# Antibody Fv variants against ClpS

Target, ATP-dependent Clp protease adapter protein ClpS: MATRIPKTPSTPPAQKPAGDDGDSVVLERRPQKTAPPQMYQVVMLNDDYTPMEFVIVVLQEYFNKDRETATQIMLKIHLDGRGVCGVYSRDLAATKVNQVMEAAHQAGHPLQCVSEPIA

Starting Fv, numbered sequentially along each chain: VH: QVQLQQSGPRLVRPSQTLSLTCAISGDSISSSGRAWSWIRQSPSRGLEWLGRTLVGYSYGNYYAVSVKSRITVNPDTSRNQFTLQLNSVTPEDTALYYCARDVSRGMSDPYFDYWGQGTLVTVSS VL: QSALTQPASVSGSPGQSITISCTGTSSVIGGFGFVSWYQQHPDKAPKVLLYDVSKRPSGVSSRFSGSKSGNTASLTISGLQAEDQADYHCSSYSRDEGDVFGGGTKLTVL

Predicted structure:
């Protein structure tokens, strides 16, 4: 007996941090300020072909949702056309999108999933 | 042509486990876009969905609240069949049991397009 | 204990149209909009007539139609025939309970 687990890309597209300009520091007596990293939301989009149960199961498998929460997100996708699956850093959000898109492709479903920056 | 053929004992004693099998022909239990359910029917409670299995996913099993502490639905991909196990039965579990294929188109509701022939299970001493 | 309520029985004469209702809460019919209908003859398994309120699977007569308004779905059978005498069940999805069925309606053709 083999548990079938959807394969994920082994390597997401890598984004190397651009530039290192820490050496041009002008010293002032100010509190150090760091900007929080840009966060991204992963969003699933409604379509007329992807089954309800597949969406619920994908939300549980890749977004660690319990059944009740996964069902509520699925219903929001159905009723509103889109639903937020989770909020992550850029690279992790991209990984989640790839996992969902590969699972949908392997199952033969047209489900679309995207990541979007949040304010 | 999809057919669901049920088998299993028709008499079960109280406190024992009810066990039924549903064999699938004309389709694969692992086919995408569908899941596989057990439903029962009694004169006092009507039709009652018990649970389903979606093969290939860790969270593919989902059970009705009323029985979730006592039920297991097990797929067997090598035999193209799935089973119902309902533990600790009482006479209130006496019913006509059906297996059924769940399908849905899109994120609208699933519906049951093929049903087994039914198995009347009596729970009594 | 059903989340969906159907009349226990309805009757009609051949050639007439009859309607069977199925009423739920907003968390079942009004919120989800999911409704399917099944016909069941004596000693036989149910057979799906309609899904998603009004859609007919291949092979189901156009005499069967469905609609929904608010928390109530309706199955209409036009041109009533003797073979329509059966039990009719509605079904939907409950956020809290999964799939649910109505109590069923016995249709008698007079």
């Amino acid at each position: 007996m083999a548990t079938r687990i959807p394969k994920t890309p082994s390597t997401p597209p890598a984004q190397k941090p651009a530039g290192d300009d820490g050496d041009s520091v002008v010293l002032e007596r100010r509190p150090q300020k760091t900007a929080p990293p840009q966060m991204y939301q992963v969003v699933m989009l409604n379509d007329d072909y992807t089954p309800m149960e597949f969406v619920i199961v994908v939300l549980q498998e890749y977004f660690n949702k319990d059944r009740e929460t996964a069902t509520q997100i699925m219903l929001k996708i159905h009723l509103d056309g889109r639903g937020v699956c989770g909020v992550y850093s850029r690279d992790l959000a991209a990984t989640k999108v790839n996992q969902v898109m590969e699972a949908a492709h392997q199952a033969g479903h047209p489900l679309q999933c995207v990541s979007e920056p949040i304010a | 042509q999809v057919q669901l053929q049920q088998s299993g004992p028709r008499l079960v004693r109280p406190s024992q486990t009810l066990s039924l099998t549903c064999a699938i022909s004309g389709d694969s239990i692992s086919s995408s876009g569908r899941a596989w359910s057990w439903i029962r029917q009694s004169p006092s409670r009507g039709l009652e969905w018990l649970g389903r299995t979606l093969v290939g996913y860790s969270y593919g099993n989902y059970y009705a609240v009323s029985v979730k502490s006592r039920i297991t639905v097990n797929p067997d991909t090598s035999r193209n069949q799935f089973t119902l196990q309902l533990n600790s039965v009482t006479p209130e579990d006496t019913a006509l049991y059906y297996c059924a294929r769940d399908v849905s188109r899109g994120m609208s509701d699933p519906y049951f397009d093929y049903w087994g022939q039914g198995t009347l299970v009596t729970v009594s001493s | 204990q059903s989340a969906l309520t159907q009349p226990a029985s309805v009757s009609g004469s051949p050639g007439q149209s009859i309607t069977i209702s199925c009423t739920g809460t907003s968390s079942v019919i009004g919120g989800f909009g999911f409704v399917s209908w099944y016909q069941q003859h004596p000693d036989k398994a149910p057979k799906v007539l309609l899904y998603d309120v009004s859609k007919r699977p291949s092979g189901v007569s156009s005499r069967f139609s469905g609609s929904k308004s608010g928390n109530t779905a309706s199955l209409t059978i036009s041109g009533l025939q003797a073979e329509d005498q059966a039990d009719y069940h509605c079904s939907s999805y409950s956020r809290d309970e999964g799939d649910v069925f109505g109590g069923g309606t016995k249709l008698t053709v007079l």

All structures and binding outcomes here are computed predictions, not measurements.

## Heavy S108D

Heavy S108, in CDR-H3, only grazed target M52 and H78. The S108D mutant was predicted to bind worse than the starting design, which remained the baseline. Aspartate made the same faint contacts, so these did not explain the loss, though a charge without a good partner may have been costly.

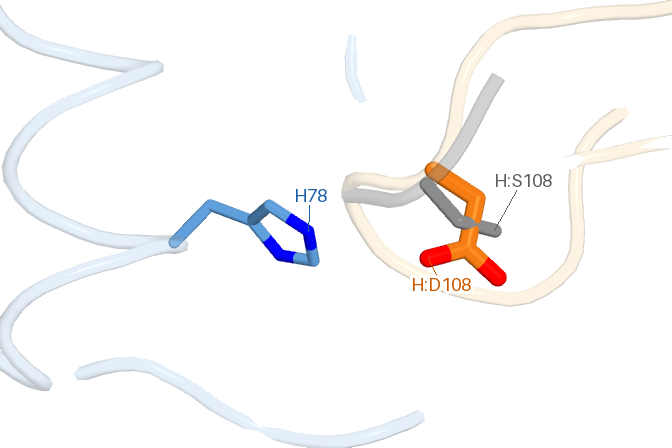
Heavy S108D beside target H78, with the old side chain in gray, the new one in orange and the target in blue. Each close-up shows one of several predicted models, with close polar atoms joined by dashes; the description keeps to bonds found in a majority of the models.

## Light F34H

Light F34, in CDR-L1, rested against target H78. In a word, the prediction for F34H was "worse", and the change was dropped. Histidine lost that contact and merely brushed target M52, suggesting that the smaller, more polar ring covered this surface less well.

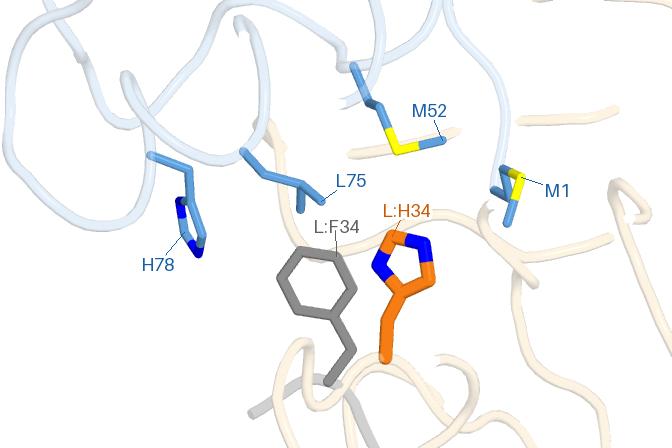
Light F34H with target M52, L75 and H78.

## Heavy S58G

Heavy S58, in CDR-H2, made marginal contact with target E61. Under S58G, predicted binding was far worse, and serine stayed. The mutant could not be placed reliably on ClpS. So slight a contact hardly accounted for this, but glycine may have loosened the loop carrying neighboring heavy Y57.

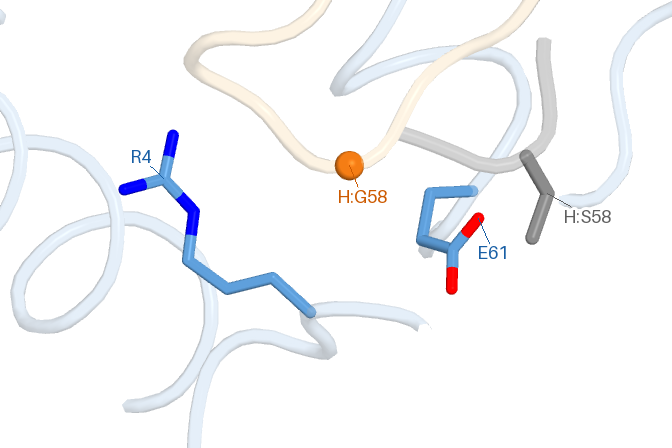
Heavy S58G laid onto the baseline pose, with target R4 and E61.

## Heavy G106R

Heavy G106, in CDR-H3, formed backbone-to-backbone hydrogen bonds with target D48 and M52. What G106R did to predicted binding was weaken it greatly, so the baseline held. No dependable binding geometry emerged. Glycine lets two backbones approach closely, and there was probably no room for arginine.

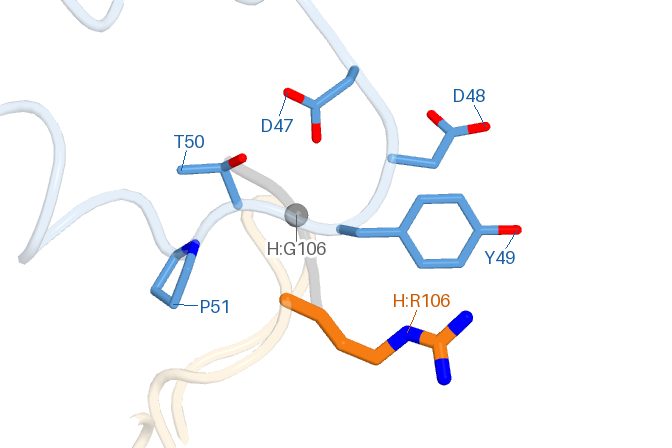
Heavy G106R with the target loop from D47 to P51.

## Heavy S104T

Heavy S104, also in CDR-H3, lay just within reach of target P51 and M52. S104T was expected to weaken the complex and was not kept. The mutant's placement was uncertain, but threonine's extra methyl group may have crowded the loop or shifted its shape.

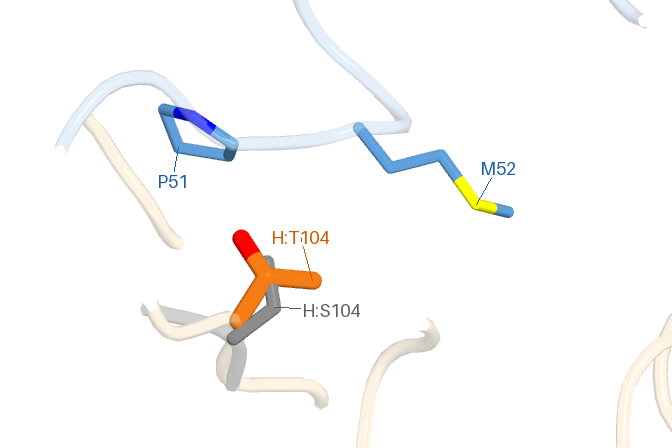
Heavy S104T with target P51 and M52.

## Heavy S104F

This mutant put phenylalanine in place of the same serine at the edge of target P51 and M52. Due to S104F, the modeled interaction was severely undermined, and serine was retained. Again the binding geometry was unresolved. A larger loss with a larger side chain suggested that space here was limited.

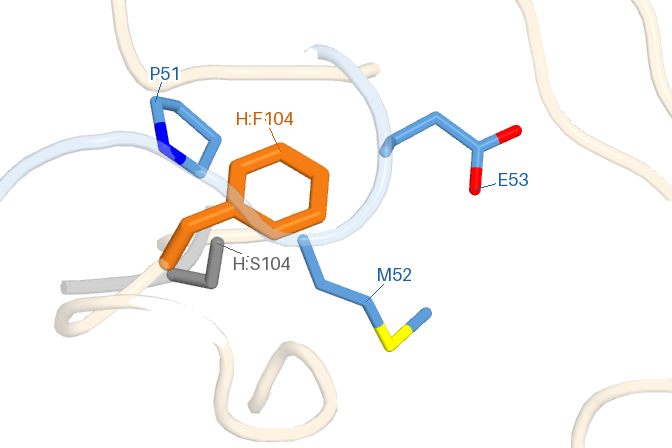
Heavy S104F with target P51, M52 and E53.

## Heavy M107S

Heavy M107, in CDR-H3, nestled among target V55, M74, I77 and H78, while its backbone hydrogen-bonded to that of target T50. The M107S mutant was predicted to bind far worse and was set aside. It gave no trustworthy complex. Serine was probably too short and polar to fill the largely hydrophobic pocket that methionine had occupied.

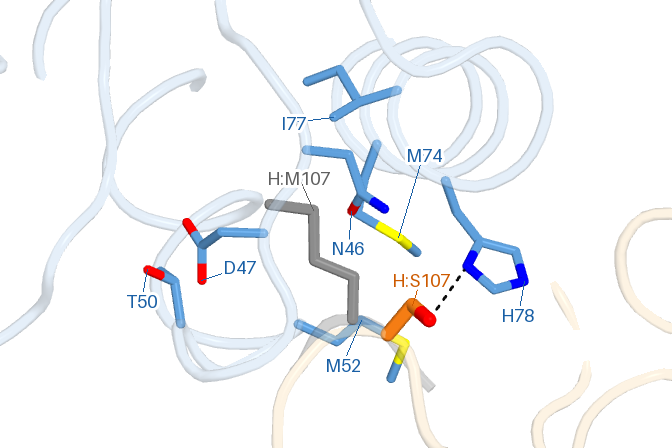
Heavy M107S with target T50, M52, M74, I77 and H78.

## Light Y93W

Light Y93, in CDR-L3, leaned on target M52. The prediction for Y93W could be summed up as much worse, so tyrosine stayed. The new contacts could not be established. Both residues are aromatic, so tryptophan's greater bulk or its lack of the tyrosine hydroxyl was a plausible cause.

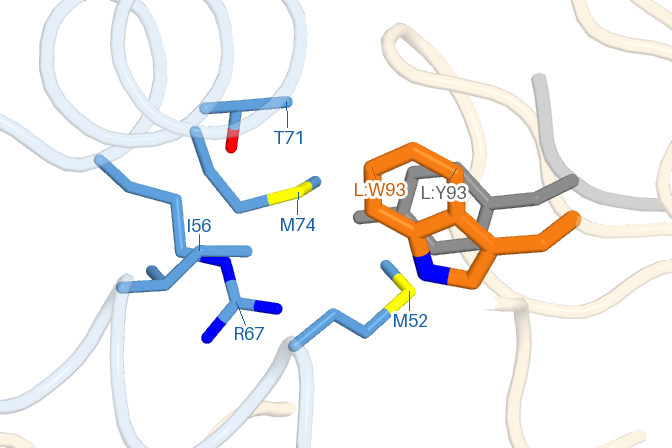
Light Y93W with target M52, I56, R67, T71 and M74.

## Heavy Y59S

Heavy Y59, in CDR-H2, lay against target Q60 and E61. Under Y59S, predicted binding was better, and this mutant became the baseline.

Serine kept the contact with target Q60 and hydrogen-bonded to target E61, including through the backbone. Its neighbors also gained: heavy Y57 now pressed against E61, and heavy S58 formed a hydrogen bond to it. Removing the bulky ring probably let the loop settle around the glutamate, whose carboxylate is well suited to accept bonds from serine hydroxyls and backbone amides.

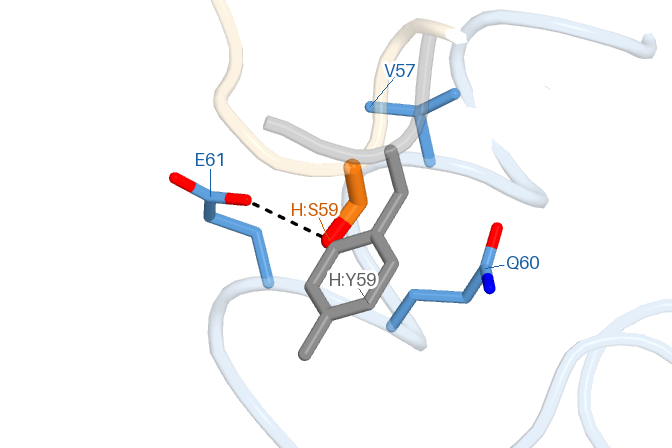
Heavy Y59S with target V57, Q60 and E61.

## Heavy G106L

In the new baseline, heavy G106 shared a backbone hydrogen bond with target M52. G106L sharply weakened predicted binding and was discarded. The mutant had no well-defined position on ClpS. Since hydrophobic leucine and charged arginine both fared badly, bulk or the loss of glycine's backbone freedom seemed a likelier cause than charge.

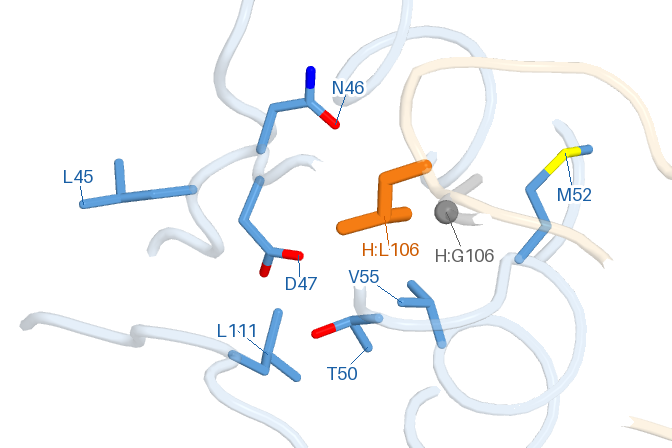
Heavy G106L with target N46, D47, T50, M52 and V55.

## Heavy Y57R

Heavy Y57, in CDR-H2, covered target F54, V57 and E61 along one helix. Y57R was expected to weaken the complex greatly, and the baseline stood. The Fv adopted a different pose, in which arginine only skimmed target D48. A positive charge near target E61 apparently could not replace a ring lying on a partly hydrophobic patch.

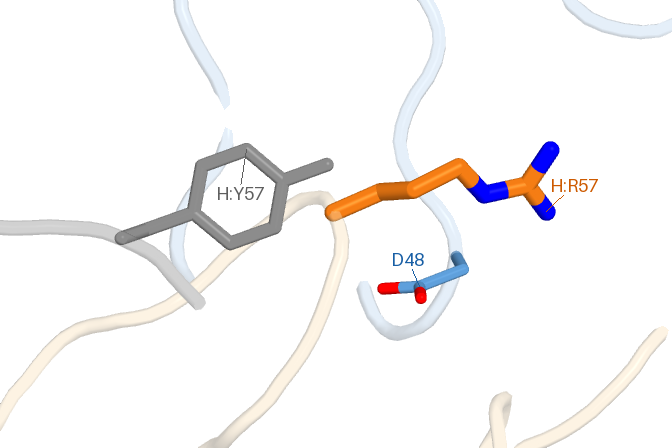
Heavy Y57R with target D48, the baseline binder laid onto the new pose.

## Heavy Y57P

Here proline replaced the same tyrosine over target F54, V57 and E61. Y57P badly undermined the predicted interaction, so tyrosine was kept. No reliable arrangement was found. Proline may have distorted the loop, but both changes at this position removed the aromatic ring, which was the simplest shared explanation.

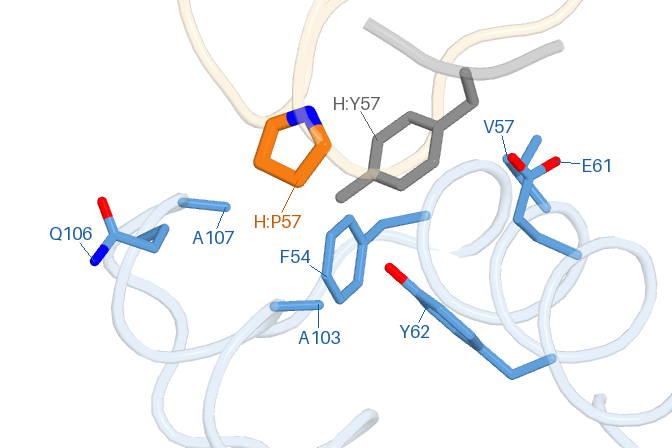
Heavy Y57P laid onto the baseline pose, with target F54, V57, E61 and Y62.

## Heavy R52N

Heavy R52, in CDR-H2, sat against target E53 and near the like-charged target R67. The R52N mutant was predicted to bind far worse and was not carried forward. Asparagine scarcely reached E53. Arginine's length and its attraction to the glutamate probably outweighed any repulsion from R67.

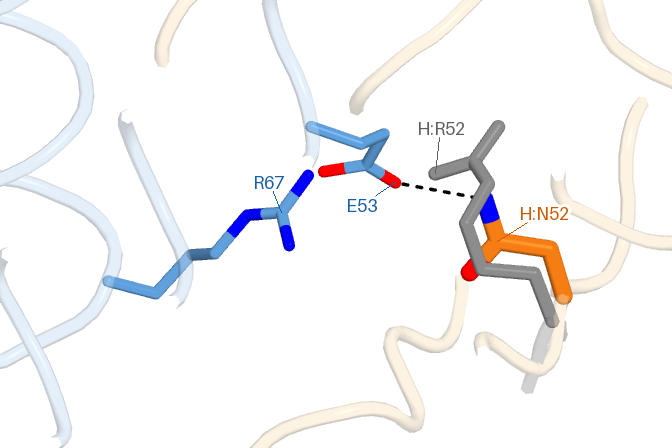
Heavy R52N with target E53 and R67.

## Light R95I

Light R95, in CDR-L3, made only glancing contact with target E68 and Q72 in the baseline. In a word, the prediction for R95I was "better", and it joined heavy Y59S in the baseline.

Isoleucine fitted closely against both target residues. Although glutamate and glutamine have polar tips, their stems offer nonpolar surface. A compact, branched side chain may have used that surface better than the long, flexible arginine, despite giving up a charge opposite to that of E68.

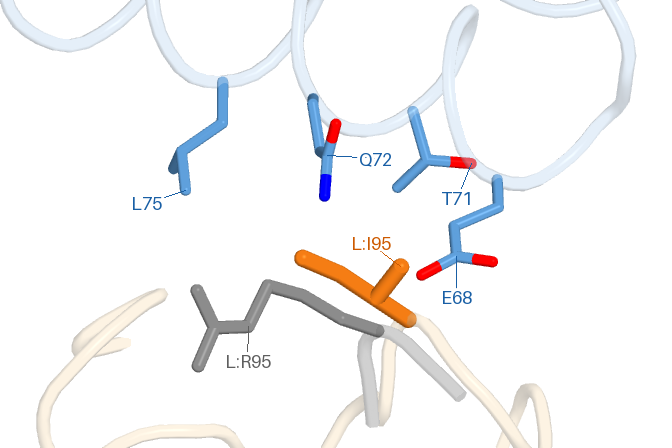
Light R95I with target E68, T71, Q72 and L75.

## Heavy L54F

Heavy L54, in CDR-H2, was seated against target E53 and V57. Under L54F, computed binding was far worse, and leucine was retained.

Phenylalanine kept both contacts and also reached target F54. Elsewhere, heavy S59 lost a hydrogen bond to target E61, and heavy M107 traded its contact with target H78 for one with target N46. The larger ring may have shifted the Fv enough to disturb both loops, outweighing its local gain.

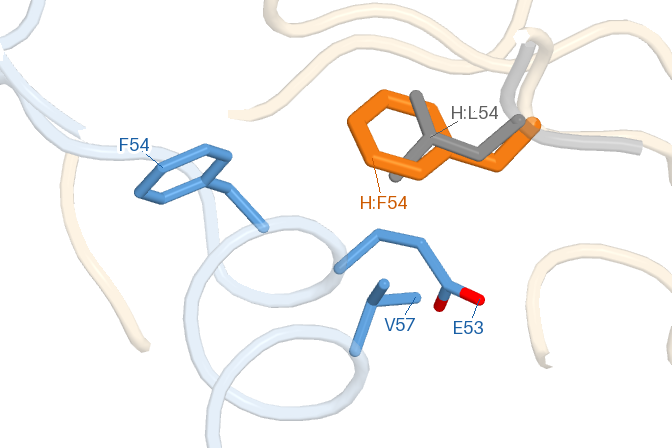
Heavy L54F with target E53, F54 and V57.

## Heavy Y59S/light R95I

The best design carried heavy Y59S/light R95I. It was predicted to bind far better than the start, with moderate confidence in its modeled interface.

Final Fv: VH: QVQLQQSGPRLVRPSQTLSLTCAISGDSISSSGRAWSWIRQSPSRGLEWLGRTLVGYSSGNYYAVSVKSRITVNPDTSRNQFTLQLNSVTPEDTALYYCARDVSRGMSDPYFDYWGQGTLVTVSS VL: QSALTQPASVSGSPGQSITISCTGTSSVIGGFGFVSWYQQHPDKAPKVLLYDVSKRPSGVSSRFSGSKSGNTASLTISGLQAEDQADYHCSSYSIDEGDVFGGGTKLTVL

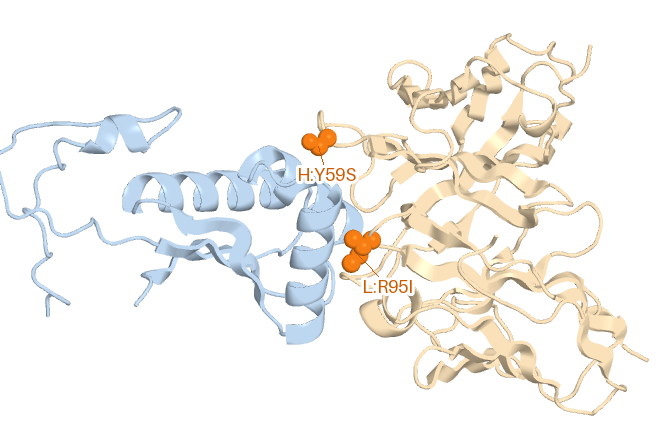
The whole final complex, with ClpS in pale blue, the Fv in pale orange and the side chains of heavy Y59S/light R95I as orange spheres.

In CDR-H3, the predictions favored a long hydrophobic side chain, heavy M107, among target V55, M74, I77 and H78. They also favored small residues nearby: heavy G106 for backbone pairing with target D48 and M52, and heavy S104, which hydrogen-bonded to the M52 backbone in the final model.

In CDR-H2, they favored the positive charge of heavy R52, finally salt-bridged to target E53, a medium-sized aliphatic residue at heavy 54, and the aromatic heavy Y57 over target F54 and V57. Heavy S58 and S59 supplied small hydrogen-bond donors for target E61. On the light chain, the preferences were compact, hydrophobic I95 against target E68 and Q72, and Y93, which in the final model contacted target M52 and T71 and hydrogen-bonded to target R67.

The predictions disfavored added bulk at heavy 54, 104 and 106 or light 93, short polar replacements for heavy R52 and M107, loss of the heavy Y57 ring, and glycine at heavy 58. Aspartate at heavy 108 and histidine at light 34 carried smaller predicted penalties.